# Mutating a nanobody against an acyl carrier protein

The target is an acyl carrier protein from a Geodermatophilaceae bacterium.

Target sequence: MTSTLTDDRTEVLAALRREIGRVRPDLPADLDGAARLMTDLGLDSLDVVELVARVEESFRICVADEDWPTLRCLNRIADHVIAHSALERG

Starting nanobody, numbered sequentially along the chain: QVQLVESGGGLVQPGGSLRLSCAASRSILSYMKTGWYRQAPGKERESVASHSRRGSTDYADSVKGRFTISRDNAKNTVYLQMNSLKPEDTAVYYCTTTELFEGKTSWGQGTQVTVSS

Co-folded model of the target and the binder:
Amino acid sequence: MTSTLTDDRTEVLAALRREIGRVRPDLPADLDGAARLMTDLGLDSLDVVELVARVEESFRICVADEDWPTLRCLNRIADHVIAHSALERG
Amino acid sequence: QVQLVESGGGLVQPGGSLRLSCAASRSILSYMKTGWYRQAPGKERESVASHSRRGSTDYADSVKGRFTISRDNAKNTVYLQMNSLKPEDTAVYYCTTTELFEGKTSWGQGTQVTVSS
């Protein structure tokens, strides 16, 4: 269970950078969390689907179908993970 | 970008059964909406069955109770079980996948089903 928001976000972003590196190993390890996945980083839509699928498995969350298009950068994915991982506190 | 290959079509008598299979080239089917469409000669392509990524199914009224869509994520395959077939079911059947991020749909090349005496 997560206990602090700052530690959680740092850990979440580190995990997201690992996951995107597994999908696209050609990308730098220290990606800017604000970079747009498709337009800035060059992921295609299937790469993004694979990334979000890995995130769901890693964090044991379910991303609602309507929320998938909102996950445009690592920061937005991290926000989603933190908001939905809080449900495990209780 | 997902390649889809249908199989299992053929000629069958009315009242018979067929099982269509659709093999996908990537192992992410559990994260896509999947479905089957059909097109009879001289008609527009119509949706037959769909399977949401979370497991909800939907069917055309003309096939409810007779057709069942399913998938096997381990085999990366979608199925359409067709029972109590009628001549009106004669068509080319297409497998589809739709990803959630941009709503892009991939289509197979189709498999012929013919229901005739």
């Amino acid at each position: 269970m997560t206990s602090t928001l700052t530690d959680d976000r740092t850990e979440v972003l580190a995990a997201l950078r690992r996951e995107i590196g597994r999908v696209r190993p050609d990308l730098p390890a220290d990606l800017d969390g604000a970079a747009r996945l498709m337009t800035d980083l060059g992921l295609d839509s299937l790469d993004v689907v694979e990334l979000v699928a890995r995130v769901e498995e890693s964090f044991r969350i379910c991303v609602a179908d309507e929320d998938w298009p909102t996950l445009r950068c690592l920061n937005r994915i991290a926000d989603h993970v933190i908001a939905h991982s809080a449900l495990e506190r209780g | 970008q997902v390649q889809l290959v249908e199989s299992g079509g053929g000629l069958v008598q009315p009242g018979g059964s067929l099982r269509l299979s659709c093999a996908a080239s990537r192992s992410i089917l559990s994260y896509m909406k999947t479905g089957w469409y059909r097109q009879a000669p001289g008609k527009e392509r119509e949706s037959v069955a769909s399977h949401s990524r979370r497991g909800s199914t939907d069917y055309a009224d003309s096939v409810k109770g007779r057709f069942t869509i399913s998938r096997d994520n381990a085999k990366n395959t979608v199925y359409l079980q067709m029972n109590s077939l009628k001549p009106e079911d004669t068509a080319v059947y297409y497998c589809t996948t739709t990803e959630l991020f941009e709503g892009k749909t991939s289509w197979g090349q189709g498999t012929q089903v013919t229901v005739s005496s």

Every structure and binding effect described here comes from computation, not experiment.

## 1. Glu102→His

What Glu102→His produces is weaker predicted binding. The binder's Glu102, in CDR3, packs against the target's Met38 and Ser45. The mutant has no reliable pose, so we can only infer that a ring suits this spot less well than a flexible acid. The starting design remains the incumbent, the best so far.

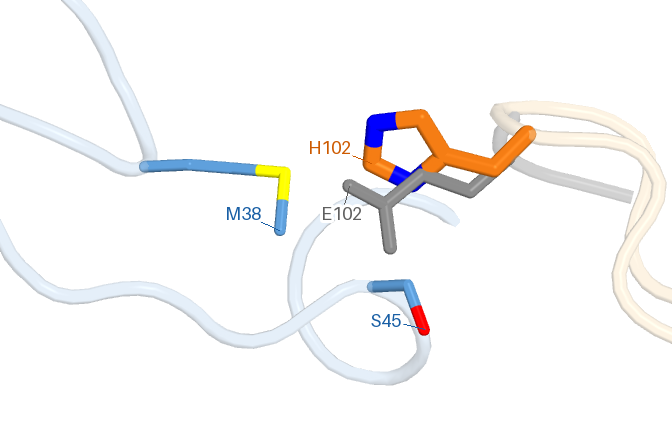
Glu102→His beside the target's Met38 and Ser45, with the old side chain gray, the new one orange and target residues blue. Only one of the repeated predictions is pictured each time, with dashes for its possible hydrogen bonds; the text follows the consensus of the predictions, so the two can differ.

## 2. Tyr31→Phe + Glu99→Asp

Per the model, binding after Tyr31→Phe + Glu99→Asp falls below the incumbent's. In the binder, CDR1's Tyr31 rests on the target's Ala53 and Trp68, while CDR3's Glu99 hydrogen-bonds to Ser45 and packs on Leu46. One mutation removes a hydroxyl and the other shortens an acid, but their effects cannot be separated, and the mutant's placement is uncertain.

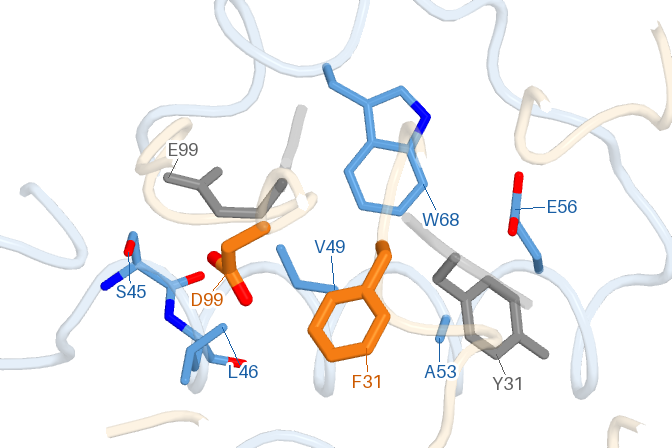
Tyr31→Phe + Glu99→Asp laid onto the earlier pose, near the target's Ser45, Leu46, Ala53 and Trp68.

## 3. Arg54→Ser + Glu99→Asp

With Arg54→Ser + Glu99→Asp in place, the target is predicted to be engaged less well than by the incumbent. The binder's Arg54, in CDR2, forms a salt bridge with the target's Asp65 and a hydrogen bond to the Val63 backbone. Serine lacks that charge and reach, though the shorter acid at 99 may also contribute. No dependable pose emerges.

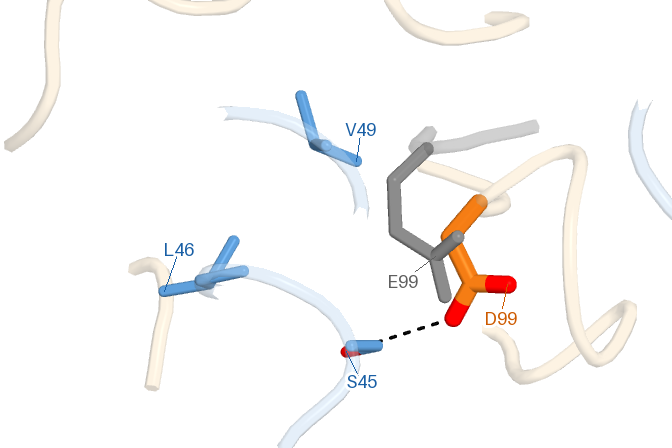
Glu99→Asp with the target's Ser45, Leu46 and Val49.

## 4. Arg53→Ile + Glu102→His

The Arg53→Ile + Glu102→His mutant, modelled with the target, seems a far weaker binder. CDR2's Arg53 bridges to the target's Glu56 and Asp65, hydrogen-bonds to the Val63 backbone and lies against Trp68. Isoleucine's side chain can supply none of those polar links. Although the pose is unresolved, the drop exceeds that for His102 alone, suggesting that the arginine matters.

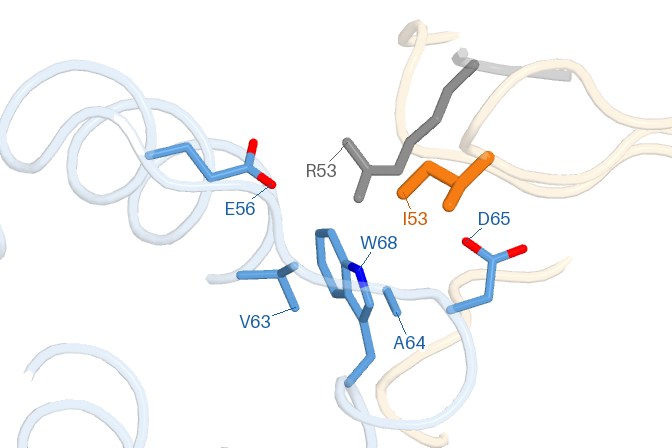
Arg53→Ile among the target's Glu56, Val63, Asp65 and Trp68.

## 5. Leu100→Lys

Introducing Leu100→Lys lowers the binder's predicted affinity. Leu100, in CDR3, packs against the target's Asp65 and Trp68. A lysine could in principle pair with that aspartate, but the model cannot place the mutant with confidence. Leucine's branched, nonpolar shape may be worth more here than a complementary charge.

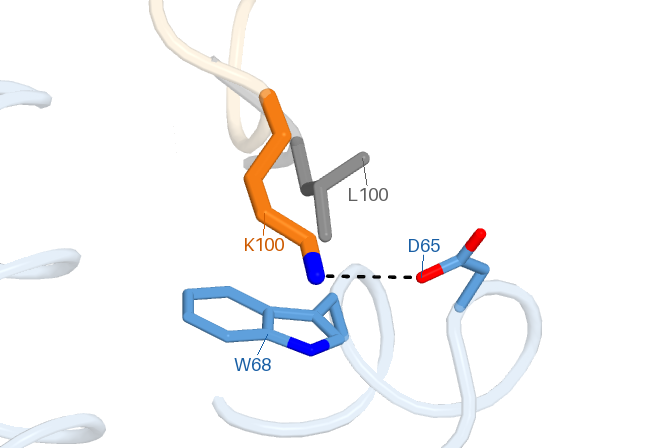
Leu100→Lys next to the target's Asp65 and Trp68.

## 6. Arg26→Asn + Lys33→Pro

Arg26→Asn + Lys33→Pro produces tighter predicted binding. In CDR1, Asn26 keeps the arginine's contact with the target's Leu46 but gives up its salt bridge to Glu50. Lys33 has no steady partner, and Pro33 only grazes Asp65.

Other binder residues adjust: Met32 gains packing on Val49 and Trp68, Glu99 shifts its packing from Leu46 to Ser45, Arg53 loses its bridge to Asp65, and Phe101 leaves Pro69. Proline restricts the backbone and might help settle Met32 against the target, but neither mutation is tested alone. This mutant becomes the incumbent.

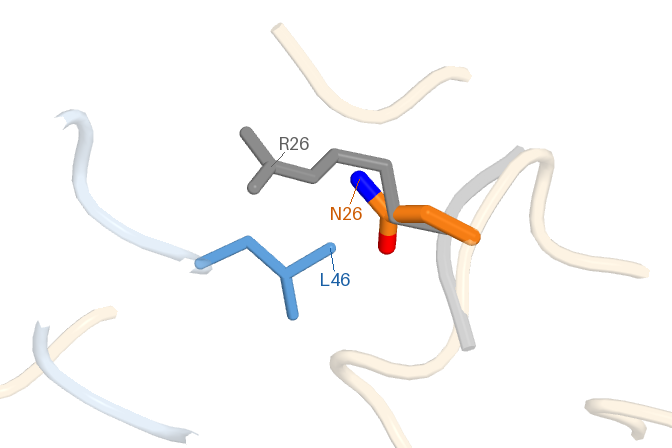
Arg26→Asn by the target's Leu46, with the old binder laid onto the new pose.

## 7. Phe101→Leu

Modelled binding moves downward after Phe101→Leu. The incumbent's Phe101, in CDR3, sits among the target's Met38, Val48, Trp68 and Leu71. Leucine keeps the first three and exchanges Leu71 for Leu37. Elsewhere, the binder's Ile28 and Pro33 gain packing, but Tyr31 loses Ala53, and both Met32 and Arg53 lose Trp68. A smaller side chain in this hydrophobic pocket apparently changes how the neighbouring loops sit.

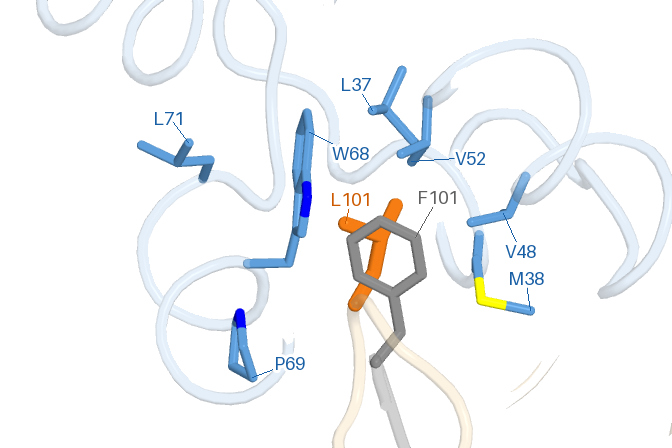
Phe101→Leu amid the target's Leu37, Met38, Val48, Trp68 and Leu71.

## 8. Arg54→Lys + Leu100→Phe

With Arg54→Lys + Leu100→Phe, predicted engagement is far worse than the incumbent's. By now the binder's Arg54 packs on the target's Cys62, while Leu100 still meets Asp65 and Trp68. Lysine preserves the charge but not the flat guanidinium group, and phenylalanine adds bulk. Without a trustworthy pose, either could be responsible.

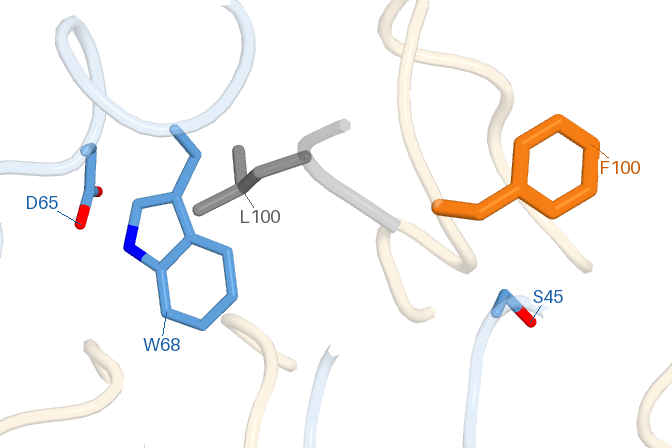
Leu100→Phe laid onto the earlier pose, near the target's Ser45, Asp65 and Trp68.

## 9. Ser27→Thr + Phe101→Tyr

The modelled Ser27→Thr + Phe101→Tyr mutant appears to bind much more weakly. CDR1's Ser27 only brushes the target's Leu46, whereas Phe101 occupies the hydrophobic pocket. The mutations add just a methyl and a hydroxyl. The mutant finds no settled position, and the old contacts do not explain so large a loss.

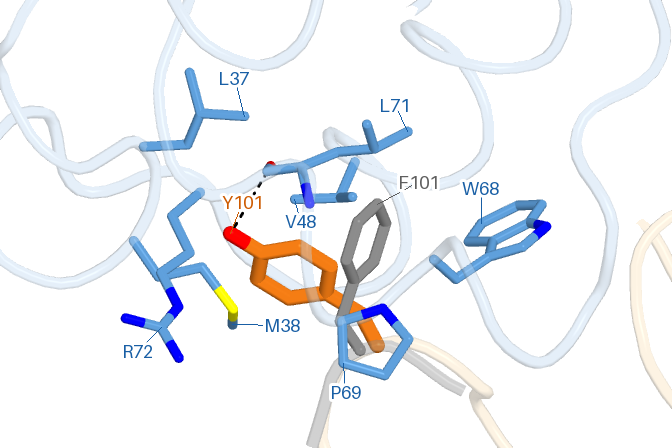
Phe101→Tyr with the target's Met38, Val48, Trp68 and Leu71.

## 10. Ile28→Leu + Leu100→Met

Introducing Ile28→Leu + Leu100→Met sharply lowers predicted affinity. CDR1's Ile28 makes slight contact with the target's Leu46, and Leu100 lies on Asp65 and Trp68. Both replacements stay hydrophobic, yet the complex can no longer be modelled reliably. Side-chain shape presumably matters at one or both positions.

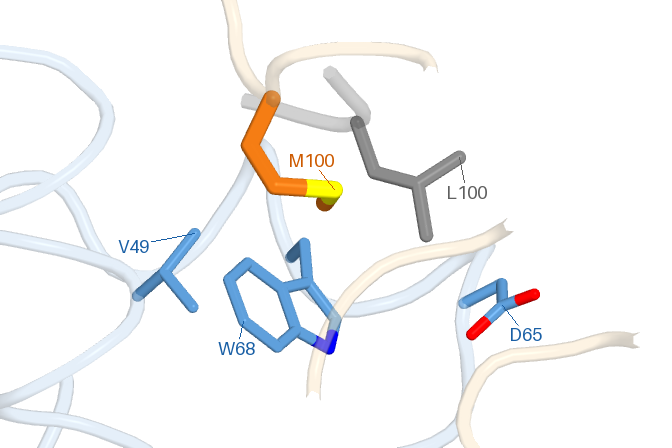
Leu100→Met alongside the target's Val49, Asp65 and Trp68.

## 11. Tyr31→Pro + Phe101→Gln

What Tyr31→Pro + Phe101→Gln yields is much weaker computed binding. The incumbent's Tyr31 covers the target's Val49 and Ala53, and Phe101 fills the pocket beside Trp68. The pair removes two aromatic rings, constrains CDR1 and offers a polar amide to nonpolar partners. Any of these could be costly, and no credible pose distinguishes them.

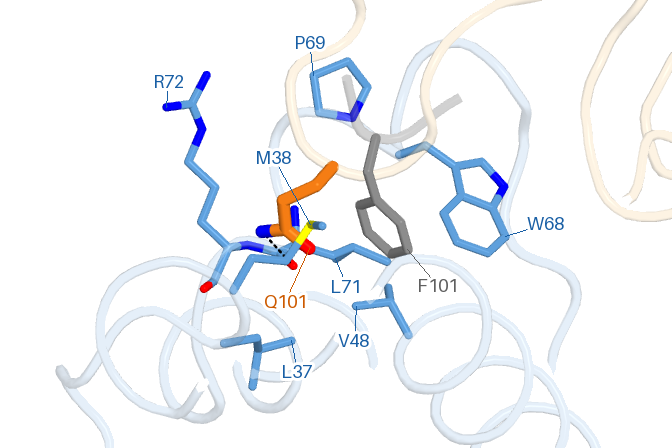
Phe101→Gln with the target's Met38, Val48, Trp68 and Leu71.

## 12. Ser27→Phe

According to the model, binding drops steeply after Ser27→Phe. The binder's small serine scarcely reaches the target's Leu46, so a larger hydrophobic group might seem a natural way to add packing. The mutant's pose is uncertain, but a rigid ring may crowd the loop or sit poorly near the target's charged Glu50.

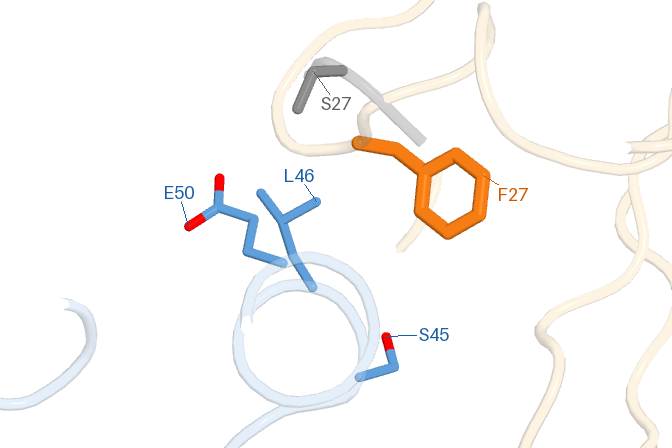
Ser27→Phe laid onto the earlier pose, beside the target's Ser45, Leu46 and Glu50.

## 13. Tyr31→Phe

With Tyr31→Phe alone in place, the target is engaged far less well in the prediction. The binder's Tyr31 packs on the target's Val49 and Ala53, with no hydrogen bond to the target evident. Those contacts do not explain why removing the hydroxyl costs so much in this incumbent, and the mutant offers no firm pose to inspect.

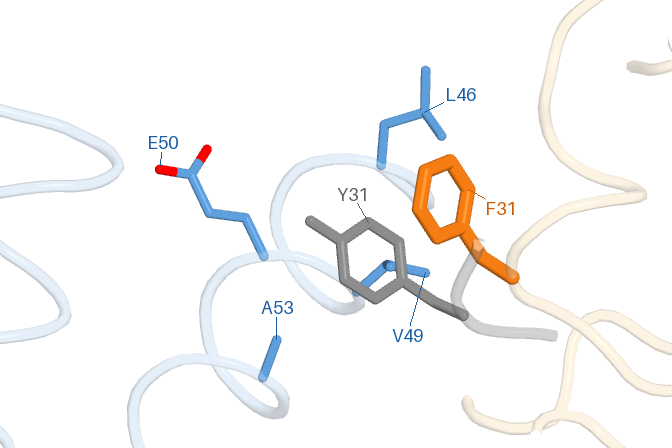
Tyr31→Phe with the target's Leu46, Val49, Glu50 and Ala53.

## 14. Arg54→Pro + Phe101→His

Modelled against the target, the Arg54→Pro + Phe101→His mutant looks a far weaker binder. Proline removes the arginine resting on the target's Cys62 and may distort CDR2. Histidine keeps a ring at 101, but a smaller, more polar one, probably a poor partner for Met38 and Val48. The pose is unreliable and the two effects remain entangled.

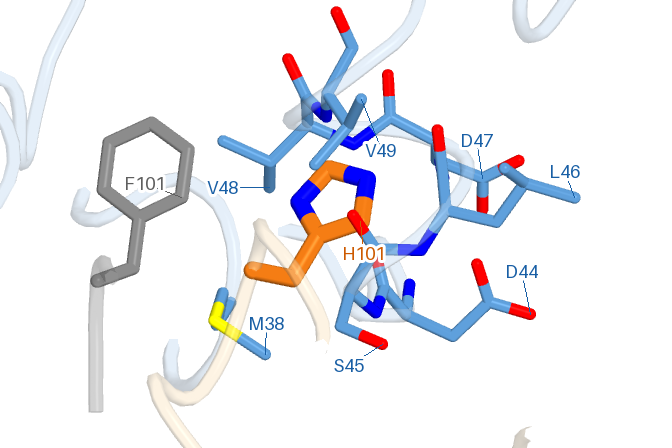
Phe101→His laid onto the earlier pose, near the target's Met38, Ser45 and Val48.

## 15. Arg53→Asn + Leu100→Phe

Introducing Arg53→Asn + Leu100→Phe greatly reduces expected affinity. The binder's Arg53 holds the target's Glu56, the Val63 backbone and Trp68, and asparagine, short and neutral, cannot form the salt bridge. Leu100 also touches Trp68, so both mutations plausibly disturb the same patch, though no convincing pose confirms this.

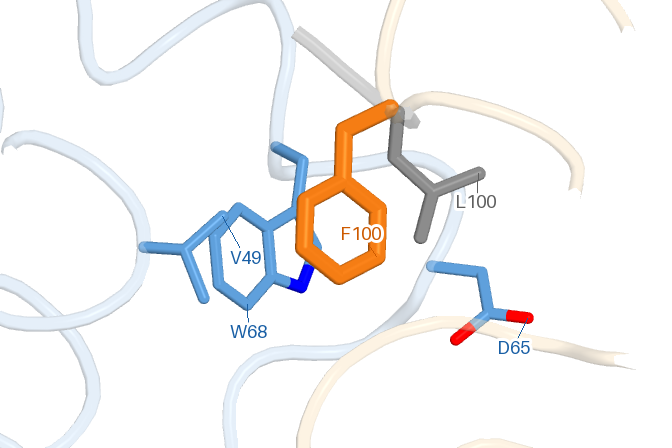
Leu100→Phe laid onto the earlier pose, by the target's Val49, Asp65 and Trp68.

## 16. Glu99→Asp

Glu99→Asp on its own gives tighter predicted binding. The incumbent's Glu99 merely packs against the target's Ser45, whereas Asp99 hydrogen-bonds to it, suggesting that the shorter acid is better positioned. The binder's Tyr31 also gains Glu50, while Arg53 loses its bond to the Val63 backbone and Phe101 loses Leu71.

Mutants 2 and 3 contained this mutation too, but with other changes, and in a design where Glu99 already bonded to Ser45. Asp99 is carried forward.

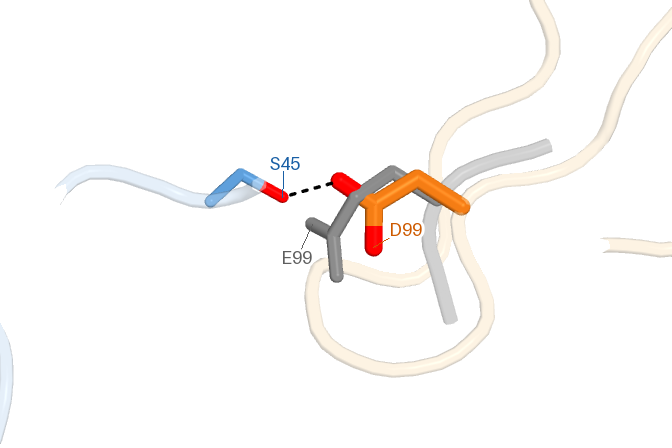
Glu99→Asp next to the target's Ser45.

## 17. Ser27→Arg + Phe101→Tyr

Per the model, Ser27→Arg + Phe101→Tyr moves binding upward. Where the binder's Ser27 skims the target's Leu46 and Glu50, Arg27 forms a salt bridge with Glu50, the acid once held by Arg26. Tyr101 keeps the packing on Met38, Val48 and Trp68. It gives up phenylalanine's Arg72 contacts, including a hydrogen bond from the binder's backbone, but packs on Leu71 and bonds to that residue's backbone, presumably through its hydroxyl.

Tyr101 fared very differently in mutant 9, alongside Thr27 and Glu99, so context may matter. The gain belongs to the pair, and both mutations enter the incumbent.

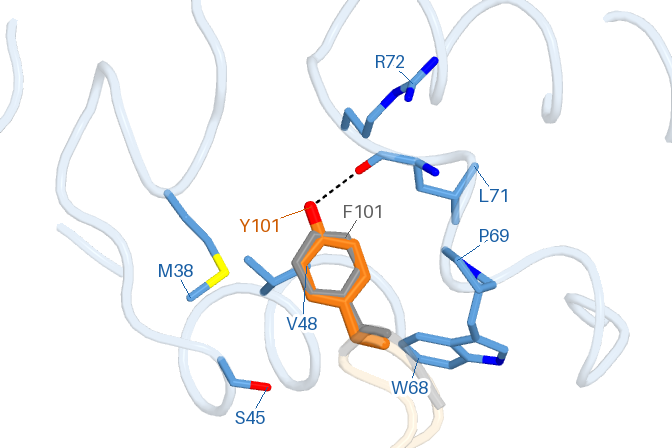
Phe101→Tyr among the target's Met38, Val48, Trp68, Leu71 and Arg72.

## 18. Ile28→Met + Tyr31→Phe

With Ile28→Met + Tyr31→Phe in place, the target is predicted to be engaged better than by the incumbent. The binder's Ile28 hardly meets the target's Leu46, but the longer, unbranched Met28 lies across Ser45, Leu46 and Val49. Phe31 keeps the partners tyrosine has by this stage: Leu46, Val49, Glu50 and Ala53.

The new packing makes methionine a tempting explanation, but it is not isolated, and the surroundings of position 31 have changed since mutant 13. Both mutations are kept.

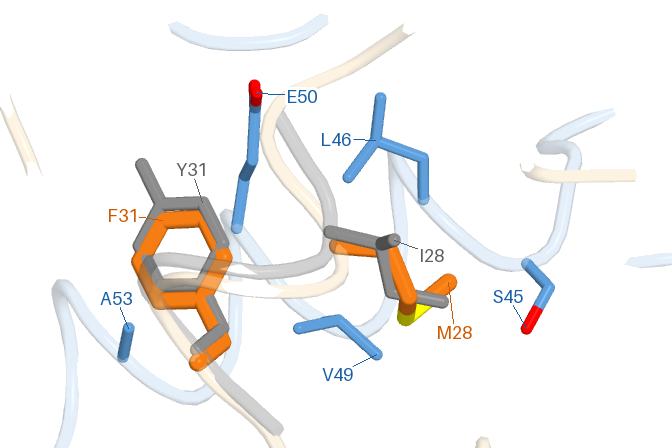
Ile28→Met + Tyr31→Phe against the target's Ser45, Leu46, Val49, Glu50 and Ala53.

## 19. Met28→Leu + Tyr101→Phe

The Met28→Leu + Tyr101→Phe mutant seems, in the model, a far weaker binder. Leu28 only grazes the target's Ser45, Leu46 and Val49, on which methionine packs. Phe101 stays in the pocket and adds Arg72, but loses the hydrogen bond to the Leu71 backbone. The binder's Asn26 also leaves Leu46, and Glu102 leaves Ser45. Looser packing and the missing bond may both contribute, and the incumbent stands.

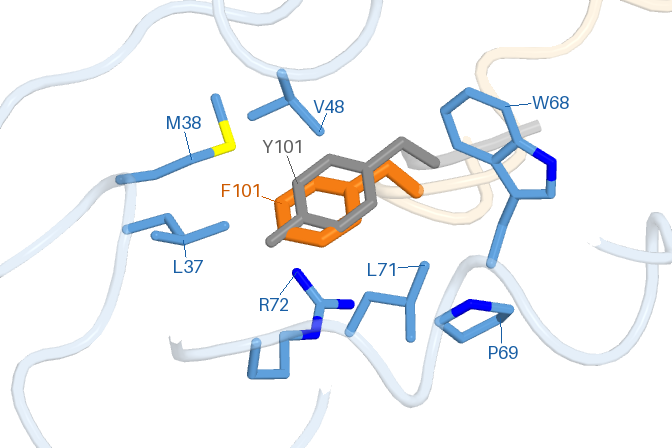
Tyr101→Phe with the target's Met38, Val48, Trp68, Leu71 and Arg72.

## The best design and what the target wants

Mutant 18 is the best overall, with a confidently modelled interface and far better predicted binding than the start. It carries Arg26→Asn + Ser27→Arg + Ile28→Met + Tyr31→Phe + Lys33→Pro + Glu99→Asp + Phe101→Tyr.

Final sequence: QVQLVESGGGLVQPGGSLRLSCAASNRMLSFMPTGWYRQAPGKERESVASHSRRGSTDYADSVKGRFTISRDNAKNTVYLQMNSLKPEDTAVYYCTTTDLYEGKTSWGQGTQVTVSS

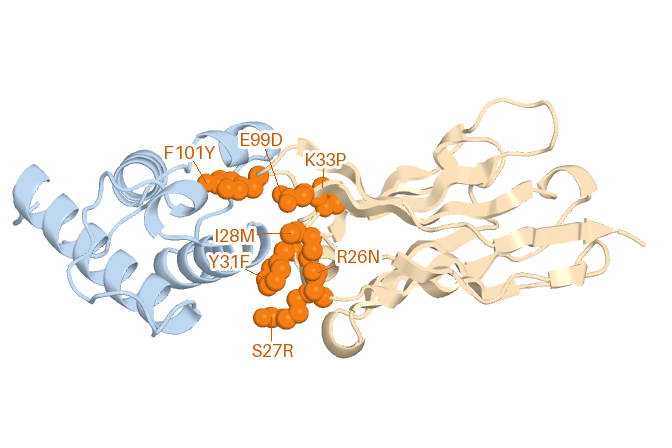
The final complex, with the target pale blue, the binder pale orange and side chains that differ from the start as orange spheres.

The predictions favor nonpolar cover for the target's helical stretch from Ser45 to Ala53, supplied by the binder's Met28, Phe31 and Met32, with Asn26 against Leu46. In the pocket formed by Met38, Val48, Trp68 and Leu71, they favor a large aromatic at binder position 101, in the final setting a tyrosine that also bonds to the Leu71 backbone. The binder's Leu100 packs on Asp65 and Trp68, and its Glu102 on Met38 and Ser45.

Around this packing, they favor well-placed charged groups: Arg27 for the target's Glu50, Arg53 for Glu56 and the Val63 backbone, Arg54 against Cys62, and a short acid at 99 for Ser45.

They disfavor leucine at 101, lysine at 100, histidine at 102 and phenylalanine at 27, each tested alone. Every mutant replacing Arg53 or Arg54, or putting leucine at 28 or glutamine or histidine at 101, also scores lower, though always with a second mutation. Phe31, Asp99 and Tyr101 each appear in both gains and losses, so the predictions support them in this combination and not as general rules.